The binder in this study is an antibody Fv, and it settles on a mostly stranded face of its target, with loops at the edge. That surface is mixed. Greasy side chains and threonines line the strands, while acidic residues gather toward one side. A good partner therefore has to offer both hydrophobic contact and well-placed positive charge.

The target is a DUF2218 domain-containing protein from Corynebacterium. Every structure and binding outcome here is a computer prediction based on modelled interfaces; none has been measured in the lab.

Target sequence: MLYSHALVLTQRPARYGKQMAAHFAHKLETSWDGEMGTLLFVGRGKDCDDPRFAYEGTAVVTMTCVEQGLDIVIDAPEELLSRFEGVVVRHLVRFGASEDLAVTFEQKQRAE

Starting binder, heavy chain (HC) and light chain (LC): VH: QVQLQQSGPGLVKPSGTLSLTCAVSGASVSSAYAWSWVRQSPGRGLEWIGGILRSGSTFYSPSLKSRVTMSVDQPKNQFSLHLTSVTAADTAVYYCARREGLRLYWGQGTLVTVSS VL: DIQLTQSPSSLSVSVGDRVTITCRASQAIKFLLAWYQQKPGKAPKLLLYAAITLNSGVPSRFSGSGSGTDFTLTISSLQPEDFATYYCQHTSRKAFFGGGTKVEIK

Folding the sequences together gives this model.
């Protein structure tokens, strides 16, 4: 089973992780504890009127402060990985525009 | 495929030091988001002992904090636990675990008995 | 720190029964809860994470619900291989566990 991973190089990982969690808190279940945060995207079915939720399944985005920056893991059905990579990239690039924040995902096989 | 192989003595004398090592194969020890040790006393539940993040930050259970250290040996690709001043209450199966996102991946466990 | 209280501590049940196990957190933890299954002599096996999300390869008879402080694991129709001990876990940098629920044959 595939998952998505990015290491976002920055001296301000906590700033961006907190900003991501705060941005989505009005629409999603989110968490942030100062070093780690999680975003929970729950689909409402393909017939949902709101296109932001018009999919099946659940995506979990985990963001963790590490020495080099912000480590991001996306756990989702394989057909949704690129969608949620796009969501994360668009928001972080916008939030980090002043330092030209680059976000590049790689899809990896799980260890099991 | 990432594998975790635990090693260390199965018997430790009271007041001694419990030392366990988790050897990682199939990936670098530095590639994991975090490493943890968890123990389970015979017939009892799971107890988180502590962990170390990729950043090097360590977090220990408050009840064990004064007696526990954890370390990563990157050249040997190993993650280790040291617990000092052991008593019979420290008899347990000890598990190393690799953290990836919200998931834990477990070693096979090592029974450590604290006895004279 | 977060304390997790599981109920019941044990169950005696039959194959085919609907099984419900609860986990209560001492403080709100939102959706940051995992469920593990453990058989004797084996390491714990992840069943669910993020309260409701089924781990790959876990049968659909397992489901999770809850958010905040009160969480439930449900087995809709117990199978012979489901006799085991079940643990909830708060998923943060610290991995606090509940006390466990032993599900055994009646």
């Amino acid at each position: 089973m595939l998952y998505s991973h990015a290491l976002v190089l920055t001296q301000r990982p906590a700033r961006y992780g907190k900003q991501m969690a705060a941005h989505f808190a009005h629409k999603l279940e989110t968490s942030w504890d100062g070093e780690m945060g999680t975003l929970l995207f729950v689909g409402r079915g393909k017939d949902c009127d709101d296109p932001r939720f018009a999919y099946e399944g659940t995506a979990v985005v985990t963001m963790t402060c590490v020495e080099q920056g912000l480590d991001i893991v996306i756990d989702a059905p394989e057909e949704l990985l690129s969608r949620f990579e796009g969501v994360v990239v668009r928001h972080l690039v916008r939030f980090g525009a002043s330092e030209d924040l680059a976000v590049t995902f790689e899809q990896k096989q799980r260890a099991e | 495929q990432v594998q975790l192989q635990q090693s260390g003595p199965g018997l430790v004398k009271p007041s001694g030091t419990l030392s366990l090592t988790c050897a990682v194969s199939g990936a670098s020890v530095s590639s994991a988001y975090a490493w943890s040790w968890v123990r389970q006393s015979p017939g009892r539940g799971l107890e988180w002992i502590g962990g170390i993040l990729r950043s090097g930050s360590t977090f220990y259970s408050p009840s064990l904090k004064s007696r526990v250290t954890m370390s990563v040996d990157q050249p040997k690709n190993q993650f280790s636990l040291h617990l000092t001043s052991v008593t019979a209450a420290d008899t347990a199966v000890y598990y190393c675990a690799r953290r990836e996102g919200l998931r834990l991946y477990w070693g096979q466990g090592t029974l450590v008995t604290v006895s004279s | 720190d977060i304390q997790l209280t599981q109920s019941p501590s044990s169950l005696s049940v039959s194959v085919g029964d609907r099984v419900t196990i609860t986990c209560r957190a001492s403080q709100a933890i939102k959706f940051l809860l995992a469920w593990y299954q453990q058989k004797p002599g084996k390491a714990p096996k992840l069943l669910l994470y993020a309260a409701i999300t089924l781990n790959s390869g876990v049968p659909s008879r397992f489901s999770g619900s809850g958010s905040g402080t009160d969480f439930t694991l449900t087995i809709s129709s117990l199978q012979p291989e489901d006799f085991a001990t079940y643990y909830c876990q708060h998923t943060s940098r610290k991995a606090f566990f509940g006390g466990g629920t032993k599900v055994e044959i009646k």

Residues are numbered sequentially along each chain, not by an antibody scheme. In the starting model, LC Phe31 lies against the target's Glu29, Thr30, Thr38 and Leu40. LC Arg93 pairs with the target's acidic Asp33 and Glu35, and HC Tyr33 rests on the target's Met36 and Thr64. HC Arg103 forms a salt bridge with the target's Asp75. Each mutation below is made on the working design, meaning the best one so far.

## Isoleucine in place of LC Phe31

What happens when the aromatic ring in the first LC loop becomes a branched aliphatic chain? Phe31 touches the target's Glu29, Thr30, Thr38 and Leu40, so the mutation changes a residue in the thick of the interface.

It is predicted to be very harmful, and the working design stays as it was. The model no longer gives a trustworthy placement, so there are no new contacts to interpret. A likely reason is the loss of the aromatic ring, which isoleucine cannot replace.

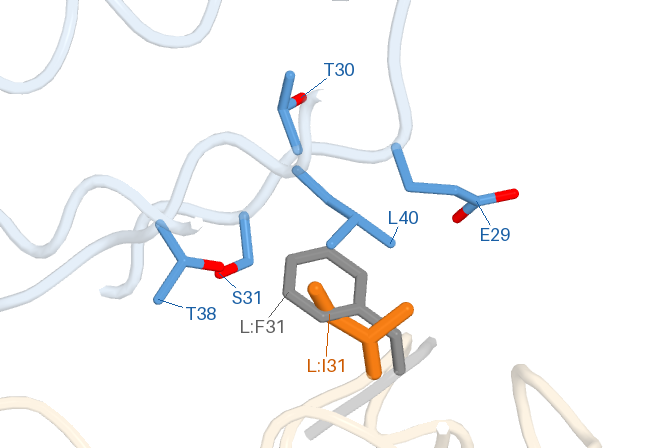
Isoleucine (orange) replaces LC Phe31 (gray) near the target's Glu29, Thr30, Ser31, Thr38 and Leu40 (blue). Throughout, dashed lines are the polar contacts of just the one model drawn; the text follows the consensus of the predictions, so the two can differ.

## Tryptophan in place of LC Ile52

Can a much larger side chain make more of a marginal position? Ile52, in the second LC loop, only grazes the target's Val42 and Thr58.

Predicted affinity is lower with tryptophan, so Ile52 stays. The new ring does rest on the target's Leu40, but the light contacts with Val42 and Thr58 disappear. Perhaps the extra bulk is hard to accommodate here, and one new hydrophobic contact does not make up for it.

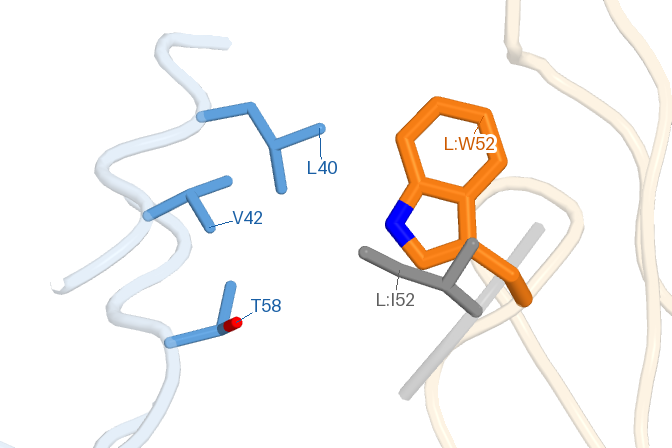
Tryptophan replaces LC Ile52 near the target's Leu40, Val42 and Thr58.

## Proline in place of LC Arg93

How much does the interface depend on the arginine in the third LC loop? Arg93 forms salt bridges with the target's Asp33 and Glu35 and also lies against Glu35. Proline is uncharged and far shorter.

The mutation is expected to reduce affinity severely, and the working design keeps its arginine. No reliable pose comes back, so the replacement's contacts cannot be read. The plainest inference is that two acidic target residues lose their positively charged partner.

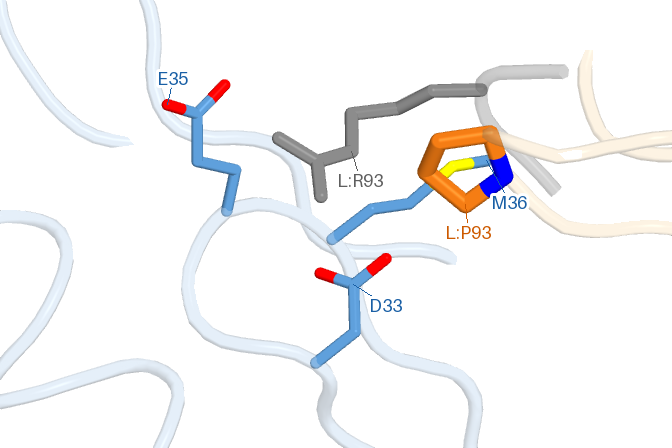
Proline replaces LC Arg93 near the target's Asp33, Glu35 and Met36.

## Phenylalanine in place of LC Leu32

Would a second aromatic ring, right beside Phe31, add useful contact? Leu32 sits in the first LC loop and makes only slight contact with the target's Ser31 and Thr38.

The predicted effect is strongly negative, and Leu32 is retained. Once again the model finds no dependable arrangement. Leucine's faint contacts do not explain so large a drop; the greater size of phenylalanine may be what this spot cannot take.

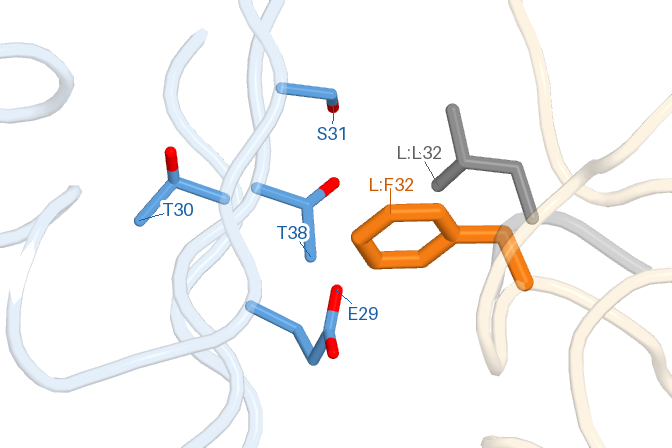
Phenylalanine replaces LC Leu32 near the target's Glu29, Thr30, Ser31 and Thr38.

## Leucine in place of LC Phe31

Is a flexible aliphatic chain enough at position 31? Leucine is hydrophobic, like the phenylalanine it replaces, but has no ring to set against the target's Glu29, Thr30, Thr38 and Leu40.

This mutation is expected to hurt badly, so Phe31 remains. The predicted pose is too uncertain to show what leucine would touch. The result suggests that being hydrophobic is not sufficient here and that the aromatic ring itself matters.

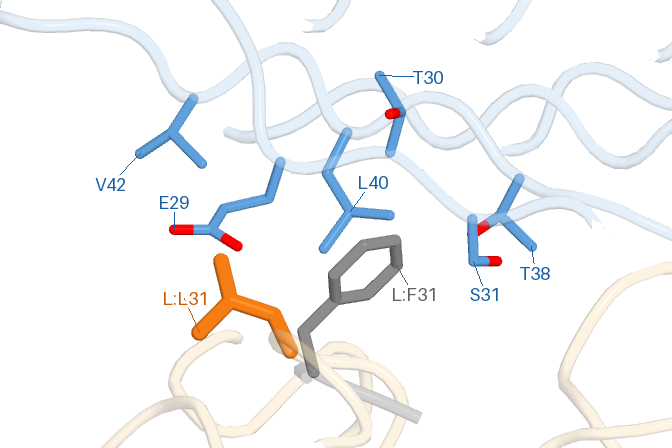
Leucine replaces LC Phe31 near the target's Glu29, Thr30, Ser31, Thr38, Leu40 and Val42.

## Glutamine in place of HC Arg99

Does the positive charge at the start of this stretch of the third HC loop do any work? Arg99 makes only passing contact with the target's Met36. Glutamine stays polar but gives up the charge.

The mutation is predicted to be harmless, with affinity about level, and the working design is not changed. Glutamine makes the same slight contact with Met36. Since methionine is uncharged, it probably gains little from a charged neighbor.

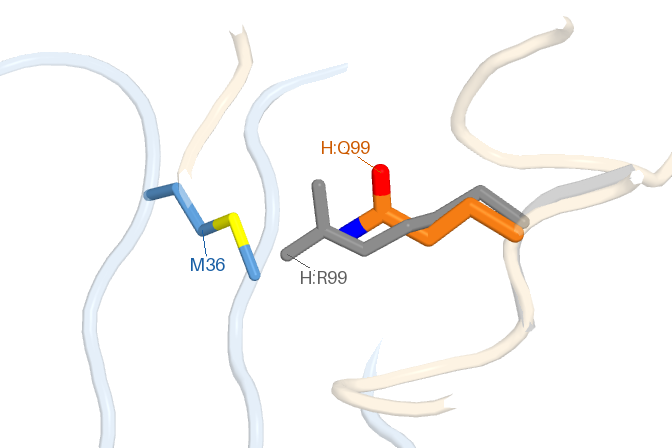
Glutamine replaces HC Arg99 near the target's Met36.

## Tyrosine in place of HC Gly101

What if a residue with no side chain gains a large aromatic one? Gly101, in the third HC loop, just brushes the target's Thr62 and Val73.

Predicted affinity is essentially unchanged, so the glycine stays. Yet the model shows real new contact: the tyrosine lies against Thr62 and Val73 and hydrogen-bonds to the target's Asp71. Elsewhere, LC Tyr49 loses its contact with the target's Asp75. That loss may offset some of the gain, a reminder that more contact need not mean tighter predicted binding.

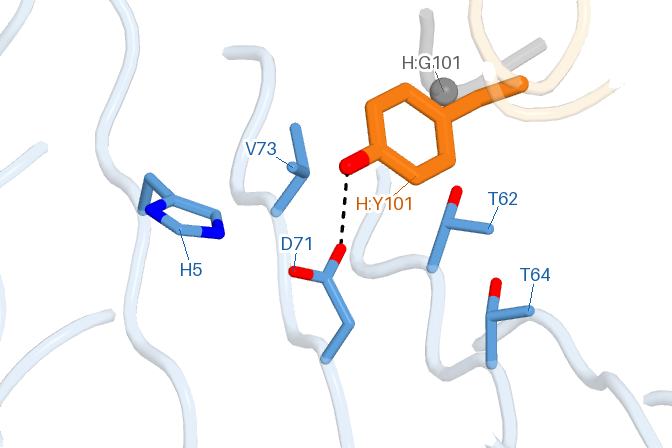
Tyrosine replaces HC Gly101 near the target's His5, Thr62, Thr64, Asp71 and Val73.

## Threonine in place of LC Ser56

Does one extra methyl group help against a methionine? Ser56, in the second LC loop, rests on the target's Met1. Threonine keeps the hydroxyl and is slightly larger.

The change is predicted to be neutral, and the working design keeps its serine. Threonine still touches Met1, while HC Tyr105 loses its contact with the target's Glu112. The two side chains are so alike in size and polarity that a similar result is unsurprising.

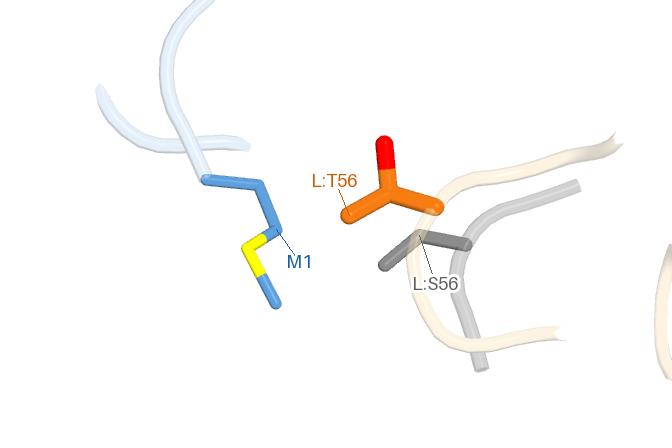
Threonine replaces LC Ser56 near the target's Met1.

## Tyrosine in place of LC Ser92

Can an idle position be put to work? Ser92, in the third LC loop, has no steady contact with the target, and tyrosine would give it much more reach.

No real difference in affinity is expected, and Ser92 is kept. The tyrosine does reach the target, lying against Asp33. Contact between an aromatic ring and a small acidic residue may simply be worth little here.

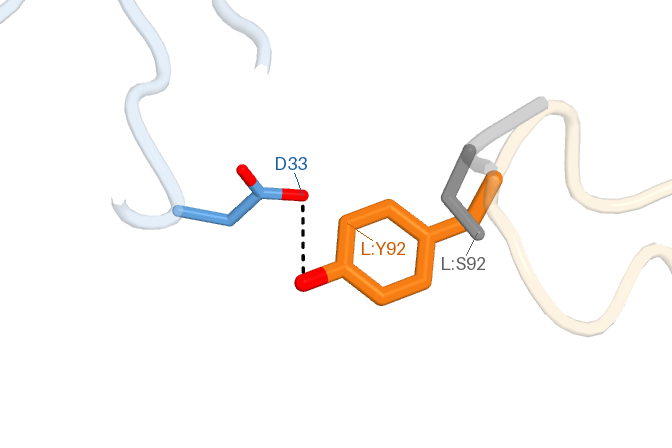
Tyrosine replaces LC Ser92 near the target's Asp33.

## Alanine in place of LC Phe31

What remains if nearly all of the side chain at position 31 is removed? Alanine would leave little to cover the target's Glu29, Thr30, Thr38 and Leu40, where the phenylalanine now lies.

Predicted affinity is far lower, and Phe31 stays in place. The model offers no confident binding arrangement to examine. Alanine has neither the ring nor the size of phenylalanine, and that loss of contact surface is the likely cause.

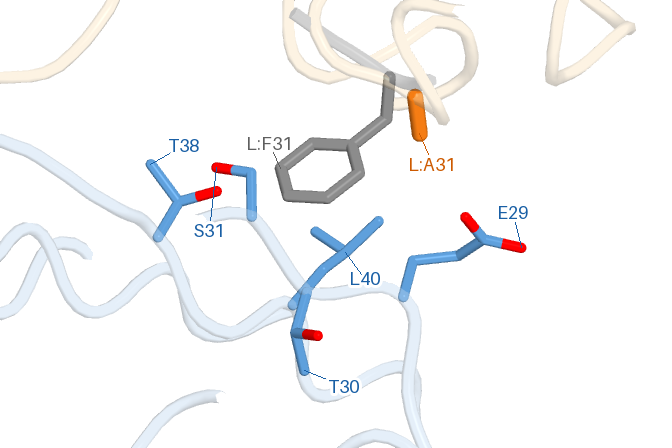
Alanine replaces LC Phe31 near the target's Glu29, Thr30, Ser31, Thr38 and Leu40.

## Lysine in place of LC Arg93

If position 93 stays positively charged, does the kind of charged group matter? Arg93 pairs with both Asp33 and Glu35 of the target. Lysine carries the same charge on a slimmer chain.

The mutation is predicted to be helpful, and lysine joins the working design. It keeps the salt bridge with Glu35 but not the one with Asp33. Nearby, HC Tyr105 gains a hydrogen bond to the target's Arg110 and LC Leu32 touches the target's Ser31, while LC Tyr49 loses Asp75. The retained charge fits the acidic surroundings, though the contacts don't settle why lysine does better than arginine.

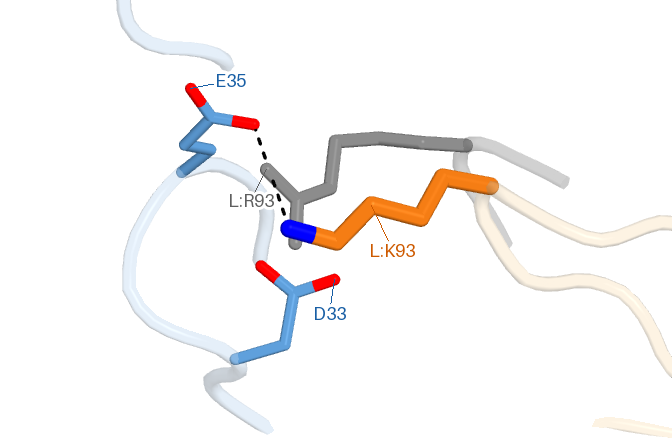
Lysine replaces LC Arg93 near the target's Asp33 and Glu35.

## Valine in place of LC Thr53

Should the side chain facing the target's Val60 be polar or greasy? Thr53, in the second LC loop, rests on that valine. Valine has nearly the same shape but swaps the hydroxyl for a methyl.

The mutation is expected to enhance affinity, and it is carried forward alongside Lys93. Val53 keeps its contact with Val60 and adds the target's Thr58. A hydrophobic side chain is probably the better match for a hydrophobic neighbor.

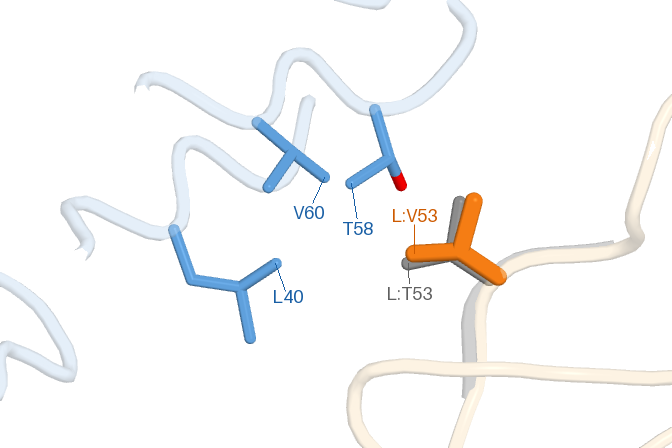
Valine replaces LC Thr53 near the target's Leu40, Thr58 and Val60.

## Lysine in place of LC Ser56

Could a long, charged chain get more from position 56? In the working design, Ser56 still rests on the target's Met1.

The predicted effect is negative, so serine stays. Lysine also touches Met1, but LC Val53 loses its contact with the target's Val60. One plausible reading is that a positive charge gains nothing from an uncharged methionine.

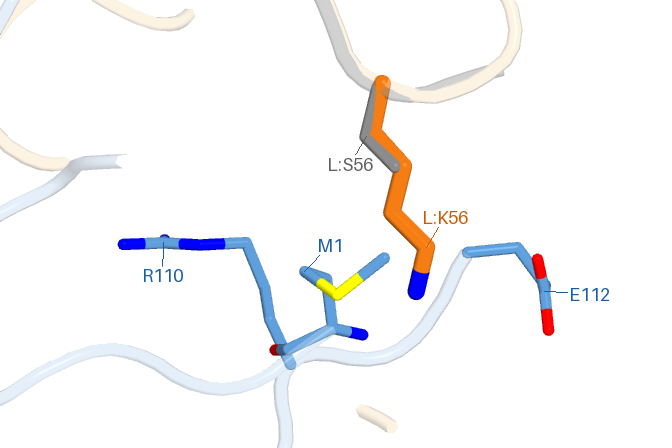
Lysine replaces LC Ser56 near the target's Met1, Arg110 and Glu112.

## Methionine in place of HC Tyr33

Can a flexible, greasy chain stand in for tyrosine in the first HC loop? In the working design, Tyr33 hydrogen-bonds to the target's Asp33 and lies against Glu35, Met36 and Thr64.

Methionine is predicted to be severely harmful, and the working design keeps its tyrosine. The new side chain touches only the target's Thr62. Other contacts rearrange: HC Val2 meets Ala111, HC Arg54 forms a salt bridge with Asp71 and HC Leu102 reaches Val60, while HC Gln1 loses Ala111 and both LC Phe31 and LC Leu32 lose Ser31. Methionine has no hydroxyl with which to replace the hydrogen bond to Asp33, which probably contributes to the drop.

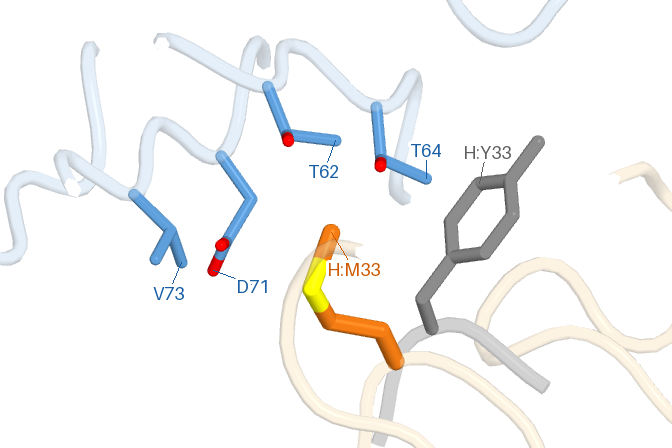
Methionine replaces HC Tyr33, with the old binder laid onto the new pose, near the target's Thr62, Thr64, Asp71 and Val73.

## Glutamine in place of HC Trp35

Can a residue that never meets the target still matter? Trp35 closes the first HC loop without any steady target contact. Glutamine is smaller and polar.

Predicted affinity is higher, and glutamine enters the working design. It makes no steady contact with the target either. The differences lie elsewhere: HC Tyr33 now also rests on the target's Asp33, and HC Leu102 reaches Met36 and Thr62. Any benefit is presumably indirect, and the contacts do not show how it arises.

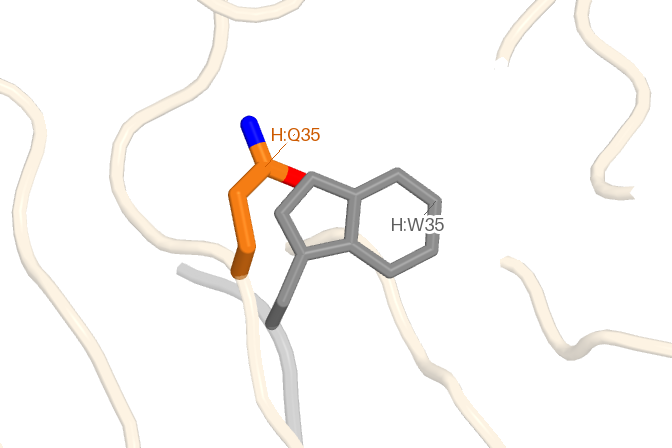
Glutamine replaces HC Trp35, with no target residue close enough to be drawn.

## The final design

The best design overall carries three mutations: LC Lys93, LC Val53 and HC Gln35. Together they are predicted to give much higher affinity than the starting binder, with a confidently modelled interface.

Final binder, heavy and light chains: VH: QVQLQQSGPGLVKPSGTLSLTCAVSGASVSSAYAQSWVRQSPGRGLEWIGGILRSGSTFYSPSLKSRVTMSVDQPKNQFSLHLTSVTAADTAVYYCARREGLRLYWGQGTLVTVSS VL: DIQLTQSPSSLSVSVGDRVTITCRASQAIKFLLAWYQQKPGKAPKLLLYAAIVLNSGVPSRFSGSGSGTDFTLTISSLQPEDFATYYCQHTSKKAFFGGGTKVEIK

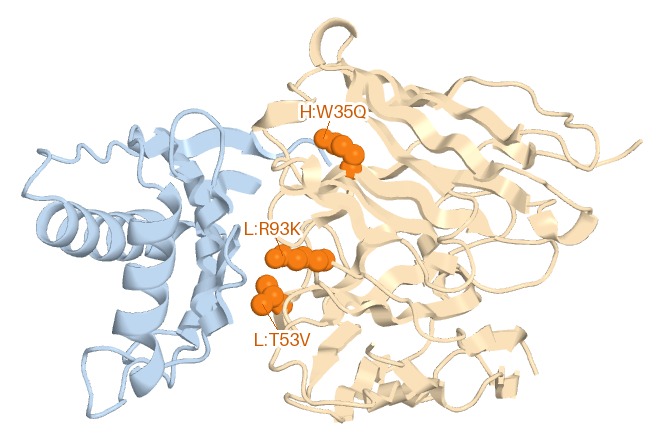
The whole final complex shows the target in pale blue and the binder in pale orange, with the mutated side chains as orange spheres.

## What this target wants from a binder

The predictions favor an aromatic anchor at LC position 31, against the target's Glu29, Thr30, Ser31, Thr38 and Leu40. Isoleucine, leucine and alanine all fail there by a wide margin, so phenylalanine is the one to keep. HC position 33 likewise favors tyrosine, which combines broad contact with a hydrogen bond to the target's Asp33; methionine is a poor substitute.

LC position 93 calls for positive charge near Asp33 and Glu35. Lysine is preferred to arginine, and proline is to be avoided. In the final model, lysine rests on Asp33 and hydrogen-bonds to its backbone, so its exact partner shifts between models even though the preference for charge holds.

The second LC loop favors modest side chains. Valine at 53 suits the target's Val60 and Thr58. At 56, serine or threonine sits acceptably on Met1, but lysine does not. Large aromatic replacements are best avoided at LC 52 and at LC 32 in the first loop.

HC positions 99 and 101 and LC position 92 look tolerant of the single changes tried, and the added tyrosine contacts bring no predicted gain. HC position 35 favors glutamine over tryptophan for reasons the contacts leave open. HC Arg103, paired with the target's Asp75, also looks worth preserving, although no mutation tests it.